Changing a nanobody against a Kyanoviridae dioxygenase domain

The surface covered by this nanobody was mostly one helix and its neighbouring loops, with hydrophobic side chains along one flank and charged and polar groups along the other. It belonged to a Kyanoviridae protein containing a prolyl 4-hydroxylase alpha subunit Fe(2+) 2OG dioxygenase domain. Every structure here was modelled, and every verdict on binding is a prediction from those models, not a measurement.

Target sequence: MVTYNFIEEYPDSLTDSDCKFIISWFDKNNKLHIKEKSRFGGKISTDIHMDIRNNDDVTNLILPALSECVTRYKQKYYLLDNLEKWSIYSAYNLQRYFPGEGYPLVHCEQGGISDYQYARMLVWTLYLNTVTDEGGTCYPYQNTIVPAKTGTIVLFPAAWTHMHKGVISKTQTKYIATGWFNYV

Starting nanobody: QVQLVESGGGLVQAGDSLRLACAASGITYSRTDMGWFRQAPGKEREYIARIRWRDGATYYADSVKGRYTISRDNAKNTAYLQMNSLKPEDTANYYCAAMVYSRVGGRVKFYTYWGQGTQVTVSS

In silico complex, binder last:
């Protein structure tokens, strides 16, 4: 009997070279850096806010990988074809967490005060580097930790059933890209 | 219009090799991953391999790593799957897929196009 938890890891979705390019791009574009410090969530990170419509080099490496991952996700979870239209949301973030930084408060992605937040139905996360000292994503209800491994994309539902938190590394820097799929 | 035509399936013995081909037309190749999936009776469709058309980077599921090779011929717009050391558990219907994104009307959309499938049967 197969038991689904709806969290799917897709290792090797981008090459090491692709991931290194994105990290280098992040570091070189320090004028785009936004320090994030969540009032209630304890999040501390440095972000670049991205938009897939801008047709930049970073986005153009990520989109083909996401297309492949969504194909695999829909093959496993074929009933998603019965839902109303949904598609990739235009905004996403590149995020850097220095040692000791993270998002330790358990949360989910669906909800808030905006229509686009209510419409979130899937989350995608790309780990741009491997973090061997913690650094993964913890899903308490699934009793699962997804490790941070270079080139892995993770897809999971955006709702409260998939509450999650970042596992802080005290010793290593973590880079990720993360965004959503929304009902449209 | 996108068309994918698979060929090369058949009945073989355990230990044999077989090469599948997927001829593609109507695709924007700079935004395409070409791949192979398989489905055995009573099982879910399983990802096995893909090739990023832009630069030829290849990826494999663990179940076939070391035994299967995906390749391409840009001039023929054809992806190939070389299957070596075949086992009875490799028996399945093999599907070619094109996984594409488009930028139309200020929107990004993902498309998956499927071939009709080609049967591979490996007898023990």
């Amino acid at each position: 009997m197969v038991t689904y938890n709806f969290i799917e890891e897709y290792p090797d979705s981008l090459t090491d070279s692709d991931c290194k390019f994105i990290i280098s791009w992040f570091d070189k574009n320090n004028k785009l850096h936004i320090k994030e410090k969540s009032r209630f969530g304890g999040k501390i990170s440095t972000d670049i806010h991205m938009d897939i419509r801008n047709n930049d080099d970073v986005t153009n490496l990520i989109l083909p990988a996401l297309s492949e991952c969504v194909t695999r996700y829909k093959q496993k979870y074929y009933l998603l074809d019965n839902l109303e239209k949904w598609s990739i949301y235009s905004a996403y973030n590149l995020q850097r967490y220095f040692p000791g930084e993270g998002y330790p408060l358990v949360h989910c992605e669906q909800g808030g005060i905006s229509d686009y937040q209510y419409a979130r139905m899937l989350v995608w996360t790309l780990y741009l580097n491997t973090v061997t000292d913690e650094g993964g994503t913890c899903y308490p209800y699934q009793n699962t930790i997804v490790p941070a491994k270079t080139g892995t994309i993770v897809l999971f539902p955006a709702a409260w059933t998939h509450m999650h938190k970042g596992v802080i590394s005290k010793t290593q820097t973590k880079y990720i890209a993360t965004g959503w799929f929304n009902y449209v | 219009q996108v068309q994918l035509v698979e060929s090369g399936g058949g009945l073989v013995q355990a230990g044999d090799s077989l090469r599948l081909a997927c001829a593609a037309s109507g695709i924007t190749y700079s935004r395409t991953d070409m791949g192979w999936f398989r489905q055995a009776p009573g099982k879910e469709r399983e990802y096995i391999a893909r090739i990023r058309w832009r630069d030829g980077a290849t990826y494999y599921a663990d179940s076939v790593k070391g035994r299967y090779t995906i390749s391409r011929d840009n001039a023929k717009n054809t992806a190939y799957l070389q299957m070596n050391s075949l086992k009875p558990e490799d028996t399945a219907n093999y599907y070619c897929a094109a996984m594409v994104y488009s930028r139309v009307g200020g929107r990004v959309k993902f498309y998956t196009y499927w071939g009709q499938g080609t049967q591979v049967t490996v007898s023990s």

Numbering is sequential along each chain and follows no antibody scheme. Each round changed the template, meaning the best nanobody so far.

Round 1 combined R50Y/R54K/T112D. In CDR2, R50 formed a salt bridge with target E68 and bonded to the S13 backbone, while R54 grazed N60 and L61. In CDR3, T112 hydrogen-bonded to target T71. The set seemed to diminish predicted affinity severely. No reliable pose emerged, and no single change could be blamed.

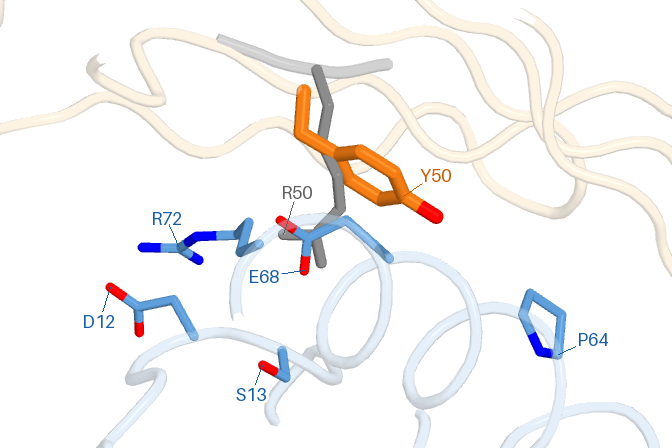
R50Y laid onto the earlier pose, with the old side chain gray, the new one orange, and target D12, S13, P64, E68 and R72 blue. In every panel, a dashed line is a polar contact in that particular model; some don't hold up in repeat predictions, and the text doesn't count them.

Round 2 made V108A in CDR3, where valine rested against target I52, L63 and I88. The outcome was a large predicted loss of binding. Alanine only brushed those residues, and was probably too short to cover this hydrophobic patch.

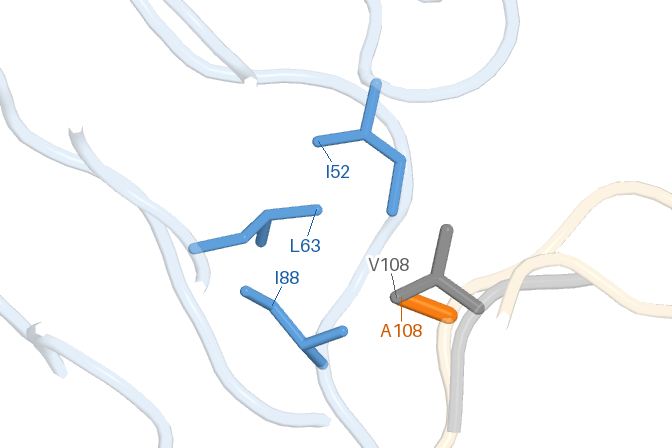
V108A beside target I52, L63 and I88.

Round 3 tried R107F next door, replacing an arginine hydrogen-bonded to target S87. Against the template, it likely lost on modelled binding. Phenylalanine found no lasting contact, suggesting that the polar link had been useful.

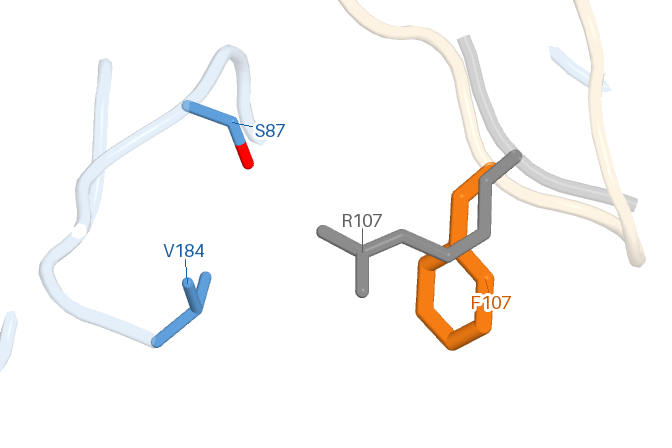
R107F with target S87 and V184.

Round 4 put R50H in place of the arginine paired with target E68. Swapped into the template, it did not appreciably alter predicted binding and was not kept. Histidine hydrogen-bonded to E68 and lay against it, which may have compensated for the salt bridge.

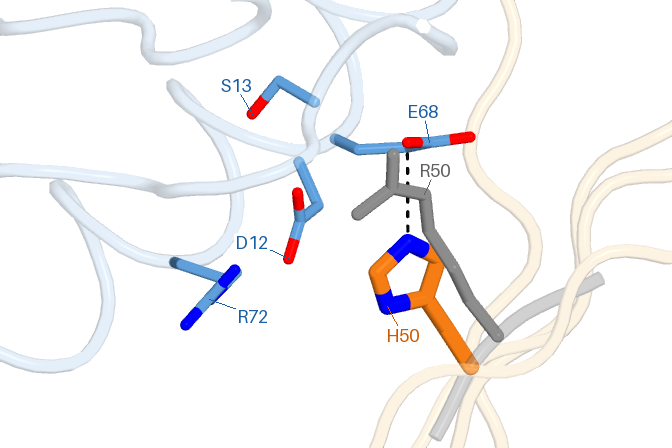
R50H near target D12, S13, E68 and R72.

Round 5 brought R52Q/Y101D/F110W. R52 had paired with target D18, Y101 had touched N60, L63 and P64, and F110 had sat in a pocket of target L63, L66, S67, V70, I88 and F181. The substitutions sharply reduced predicted affinity, leaving no trustworthy pose. Crowding the pocket or putting a charge against hydrophobic residues could each have contributed.

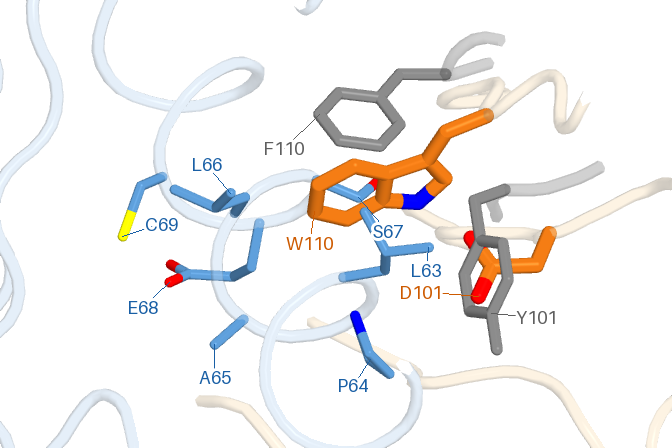
F110W and Y101D laid onto the earlier pose, along target L63 to C69.

Round 6 tested F110Y alone, adding a hydroxyl to the ring in that pocket. It seemed to diminish computed affinity greatly. The nanobody could no longer be placed with confidence, perhaps because the largely nonpolar pocket offered the hydroxyl neither room nor a partner.

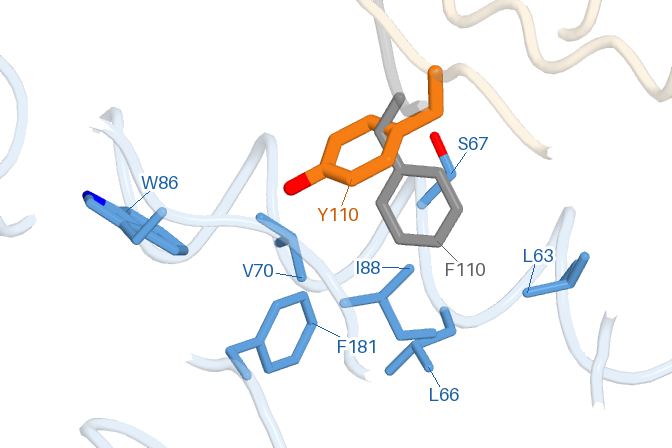
F110Y among target L63, L66, V70, I88 and F181.

Round 7 made S102V, at a CDR3 position with no persistent target contact. The outcome was a large predicted gain in binding, and this became the template. Valine made no steady contact either, so direct interactions did not explain the gain, though it may have favoured a useful loop shape. Elsewhere, binder Y47 gained a hydrogen bond to target E68, R52 now paired with E68, and R50 moved its backbone bond from target S13 to D12.

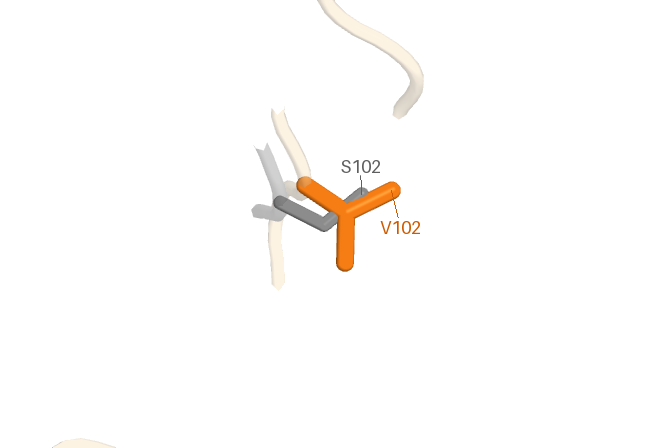
S102V, with no target residue close enough to draw.

Round 8 took R50Y by itself, removing the arginine that now linked target E68 and the D12 backbone. Against the new template, it was predicted to lose heavily on binding. Tyrosine merely leaned on E68, apparently unable to supply the polar bond that arginine and histidine had made.

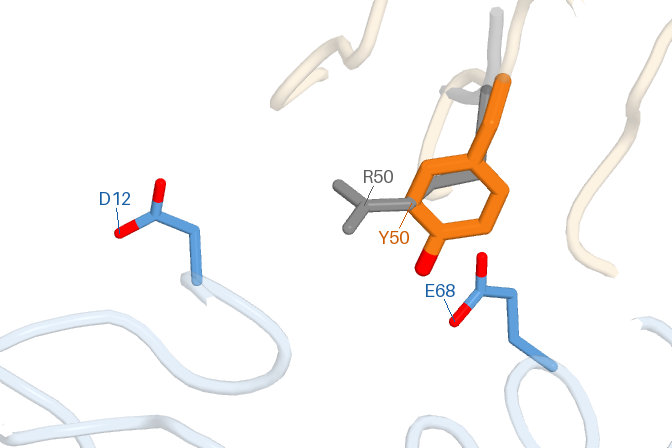
R50Y with target D12 and E68.

Round 9 combined R52F/Y101V/T112E. R52 had engaged target E68, A65 and the S13 backbone, Y101 had covered L63 and P64, and T112 had held T71. Swapped into the template, these changes badly impaired predicted binding, and no dependable pose remained. Losing a positive partner for E68 was one plausible cause among several.

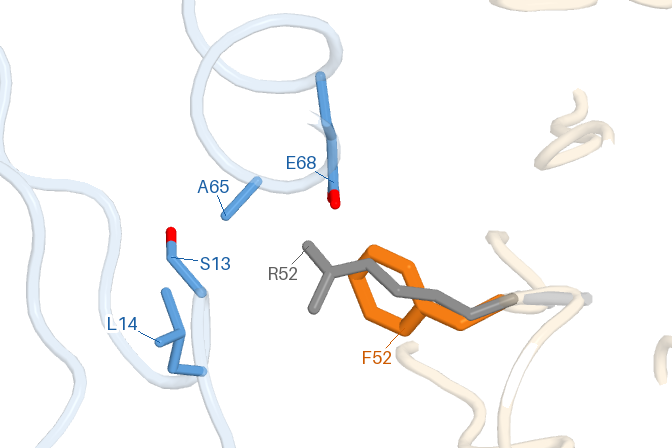
R52F laid onto the earlier pose, near target S13, L14, A65 and E68.

Round 10 introduced Y29F/R54S/T58A. Only R54 had steady contacts, a salt bridge to target D18 and packing against L61. The substitutions greatly reduced expected affinity. None of the new residues held onto the target, which made the missing arginine the natural suspect, although it was not tested alone.

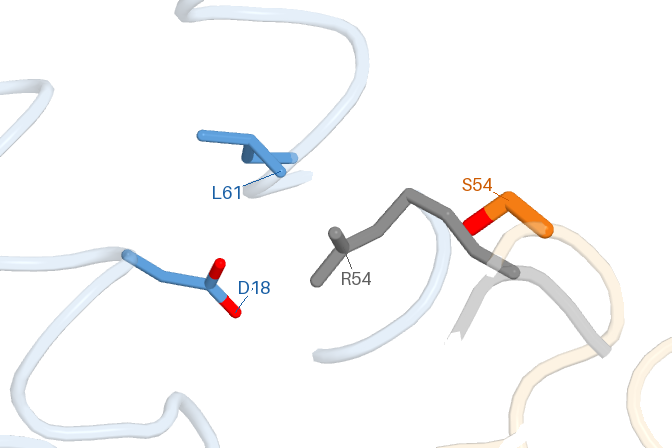
R54S with target D18 and L61.

Round 11 tried R52I/Y59F/V100T. R52 had paired with target E68, Y59 had grazed R72, and V100 had bonded through its backbone to S67. The trio seemed to diminish modelled affinity substantially. T100 kept that bond and F59 settled against target D12, but the new isoleucine scarcely reached E68, and binder Y47 let go of it too. A depleted network around that glutamate was the likeliest cause.

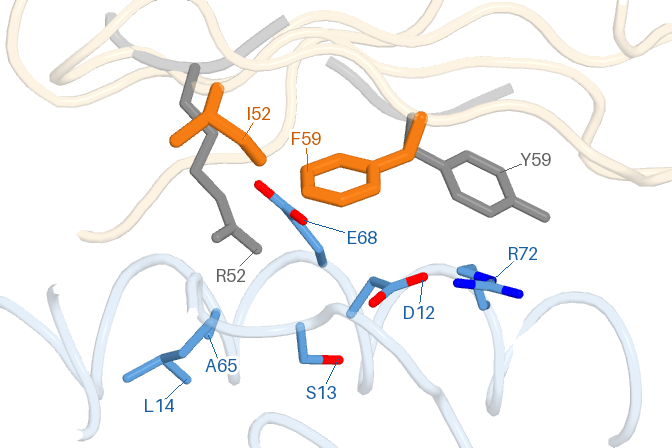
R52I and Y59F near target D12, S13, A65, E68 and R72.

Round 12 made D33T/V108I/F110R. D33 in CDR1 had brushed target P64, while V108 and F110 occupied the hydrophobic flank. The outcome was a steep predicted loss of binding, with no convincing pose. Burying an arginine in the pocket would probably be costly, though the other changes could have contributed.

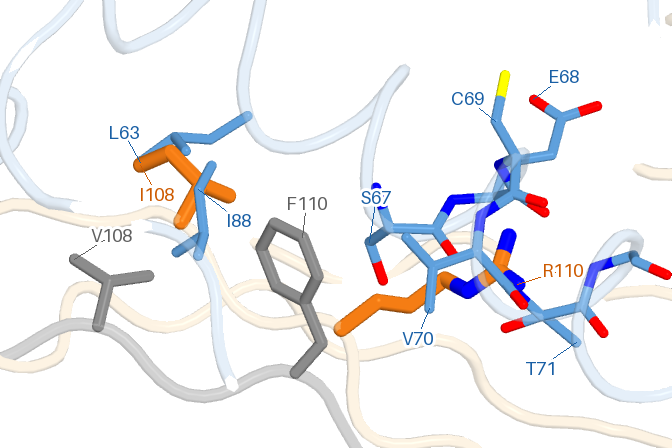
F110R and V108I laid onto the earlier pose, near target L63, S67, V70 and I88.

Round 13 combined D33S/A57I/V104A. D33 had lightly touched target P64, A57 had just reached T15, and V104 had no regular partner. Against the template, the set likely won on modelled binding, and all three changes were carried forward. S33 hydrogen-bonded to target E68, which binder Y47 released, and I57 lay against target T15, while A104 stayed free. Replacing an acid near E68 with a hydrogen-bond donor made chemical sense, as did the added packing, but their effects could not be separated.

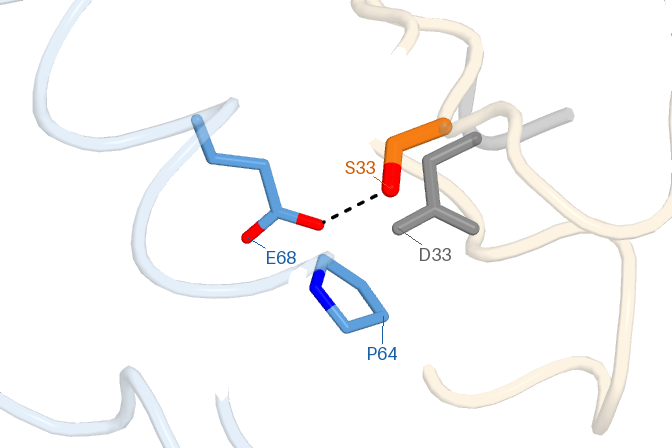
D33S with target P64 and E68.

Round 14 tested R50K, again at the arginine linking target E68 and the D12 backbone. Swapped into the template, it impaired predicted binding. Lysine kept the salt bridge but not the backbone bond, and binder R52 lost its hold on target S13 and A65. Since histidine had been tolerated on an earlier template, the geometry of this network probably mattered more than charge alone.

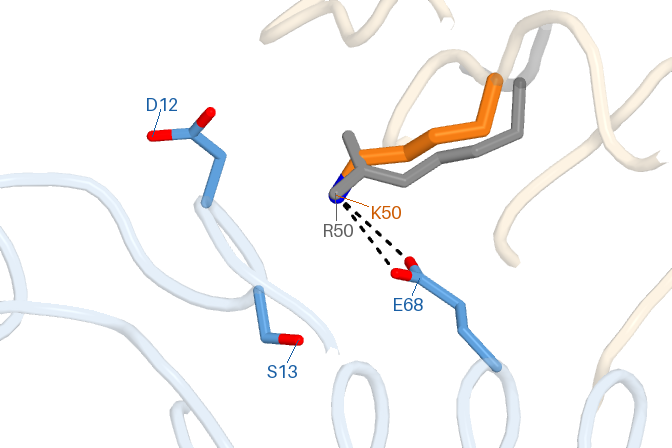
R50K beside target D12, S13 and E68.

Round 15 made V108Y, where valine now touched target I52, R53 and I88. The substitution strongly reduced predicted affinity. Tyrosine retained only R53. Taken with the alanine result, this suggested a site that needed a hydrophobic side chain of about valine's size.

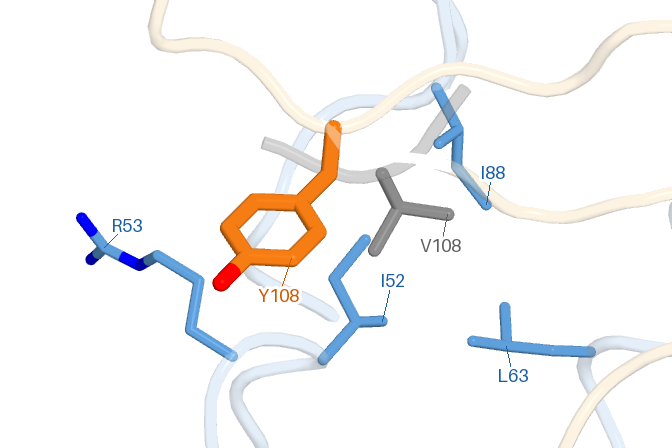
V108Y among target I52, R53, L63 and I88.

Round 16 brought R50Y/V108F/T112L, replacing partners of target E68, the I52 patch and T71 respectively. Together they seemed to diminish computed affinity drastically. No credible pose was found. R50Y had already been damaging alone, and extra bulk at 108 or the missing hydroxyl at 112 may have added to it.

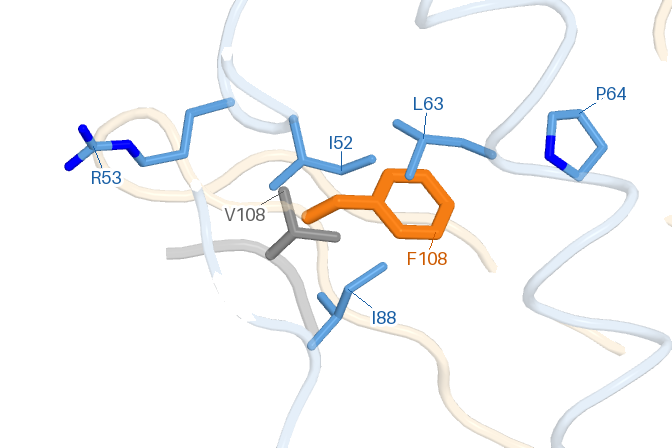
V108F laid onto the earlier pose, near target I52, R53, L63, P64 and I88.

Round 17 tried G56N/V100A/F110L. G56 had no stable contact, V100 bonded through its backbone to target S67, and F110 filled the pocket. The outcome was no real change in predicted binding, so the template stayed. N56 remained free and A100 kept the backbone bond. L110 still met target L66, S67, I88 and F181, though no longer L63 or V70. Leucine appeared to be an acceptable filling, perhaps helped by new hydrogen bonds from binder Y101 and R103.

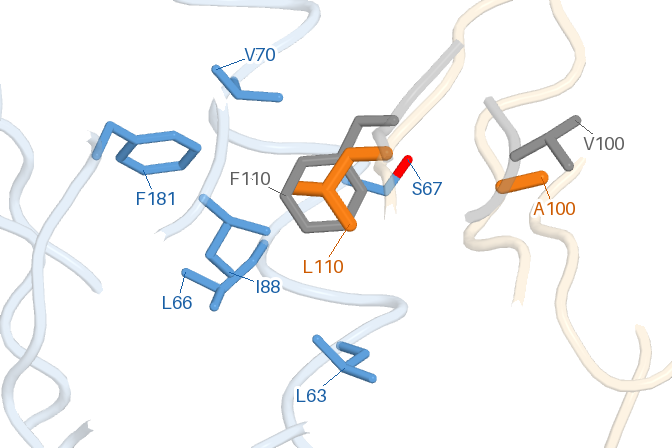
F110L and V100A with target L63, L66, S67, V70, I88 and F181.

The best design was therefore that of round 13, carrying D33S/A57I/S102V/V104A. Its interface was modelled with confidence, and it was predicted to bind far better than the starting nanobody.

Final nanobody: QVQLVESGGGLVQAGDSLRLACAASGITYSRTSMGWFRQAPGKEREYIARIRWRDGITYYADSVKGRYTISRDNAKNTAYLQMNSLKPEDTANYYCAAMVYVRAGGRVKFYTYWGQGTQVTVSS

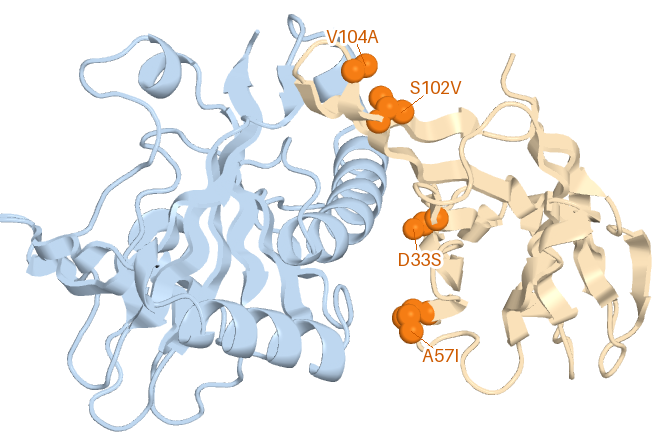
The whole final complex, with the target pale blue, the binder pale orange and side chains that differ from the start as orange spheres.

On the hydrophobic flank, the predictions favoured closely fitted nonpolar side chains from CDR3. That meant valine at binder position 108, where both alanine and tyrosine did badly, and phenylalanine at 110, where leucine passed in combination but one added hydroxyl did not. The best model also kept Y101 over target L63 and P64, the backbone of residue 100 bonded to S67, and T112 bonded to T71, although none was tested singly. Arginine was preferred to phenylalanine at 107, and valine was much preferred to serine at 102 despite making no steady contact.

On the polar flank, the predictions favoured surrounding target E68 with hydrogen-bond donors and positive charge, from serine at binder position 33 and arginines at 50 and 52 that also reached the target backbone. Isoleucine at 57 and arginine at 54 had support only from combined changes. The things to avoid, by these models, were tyrosine or lysine at 50, a poorly sized residue at 108, polar groups in the pocket around 110 and, more tentatively, a nonpolar residue at 52.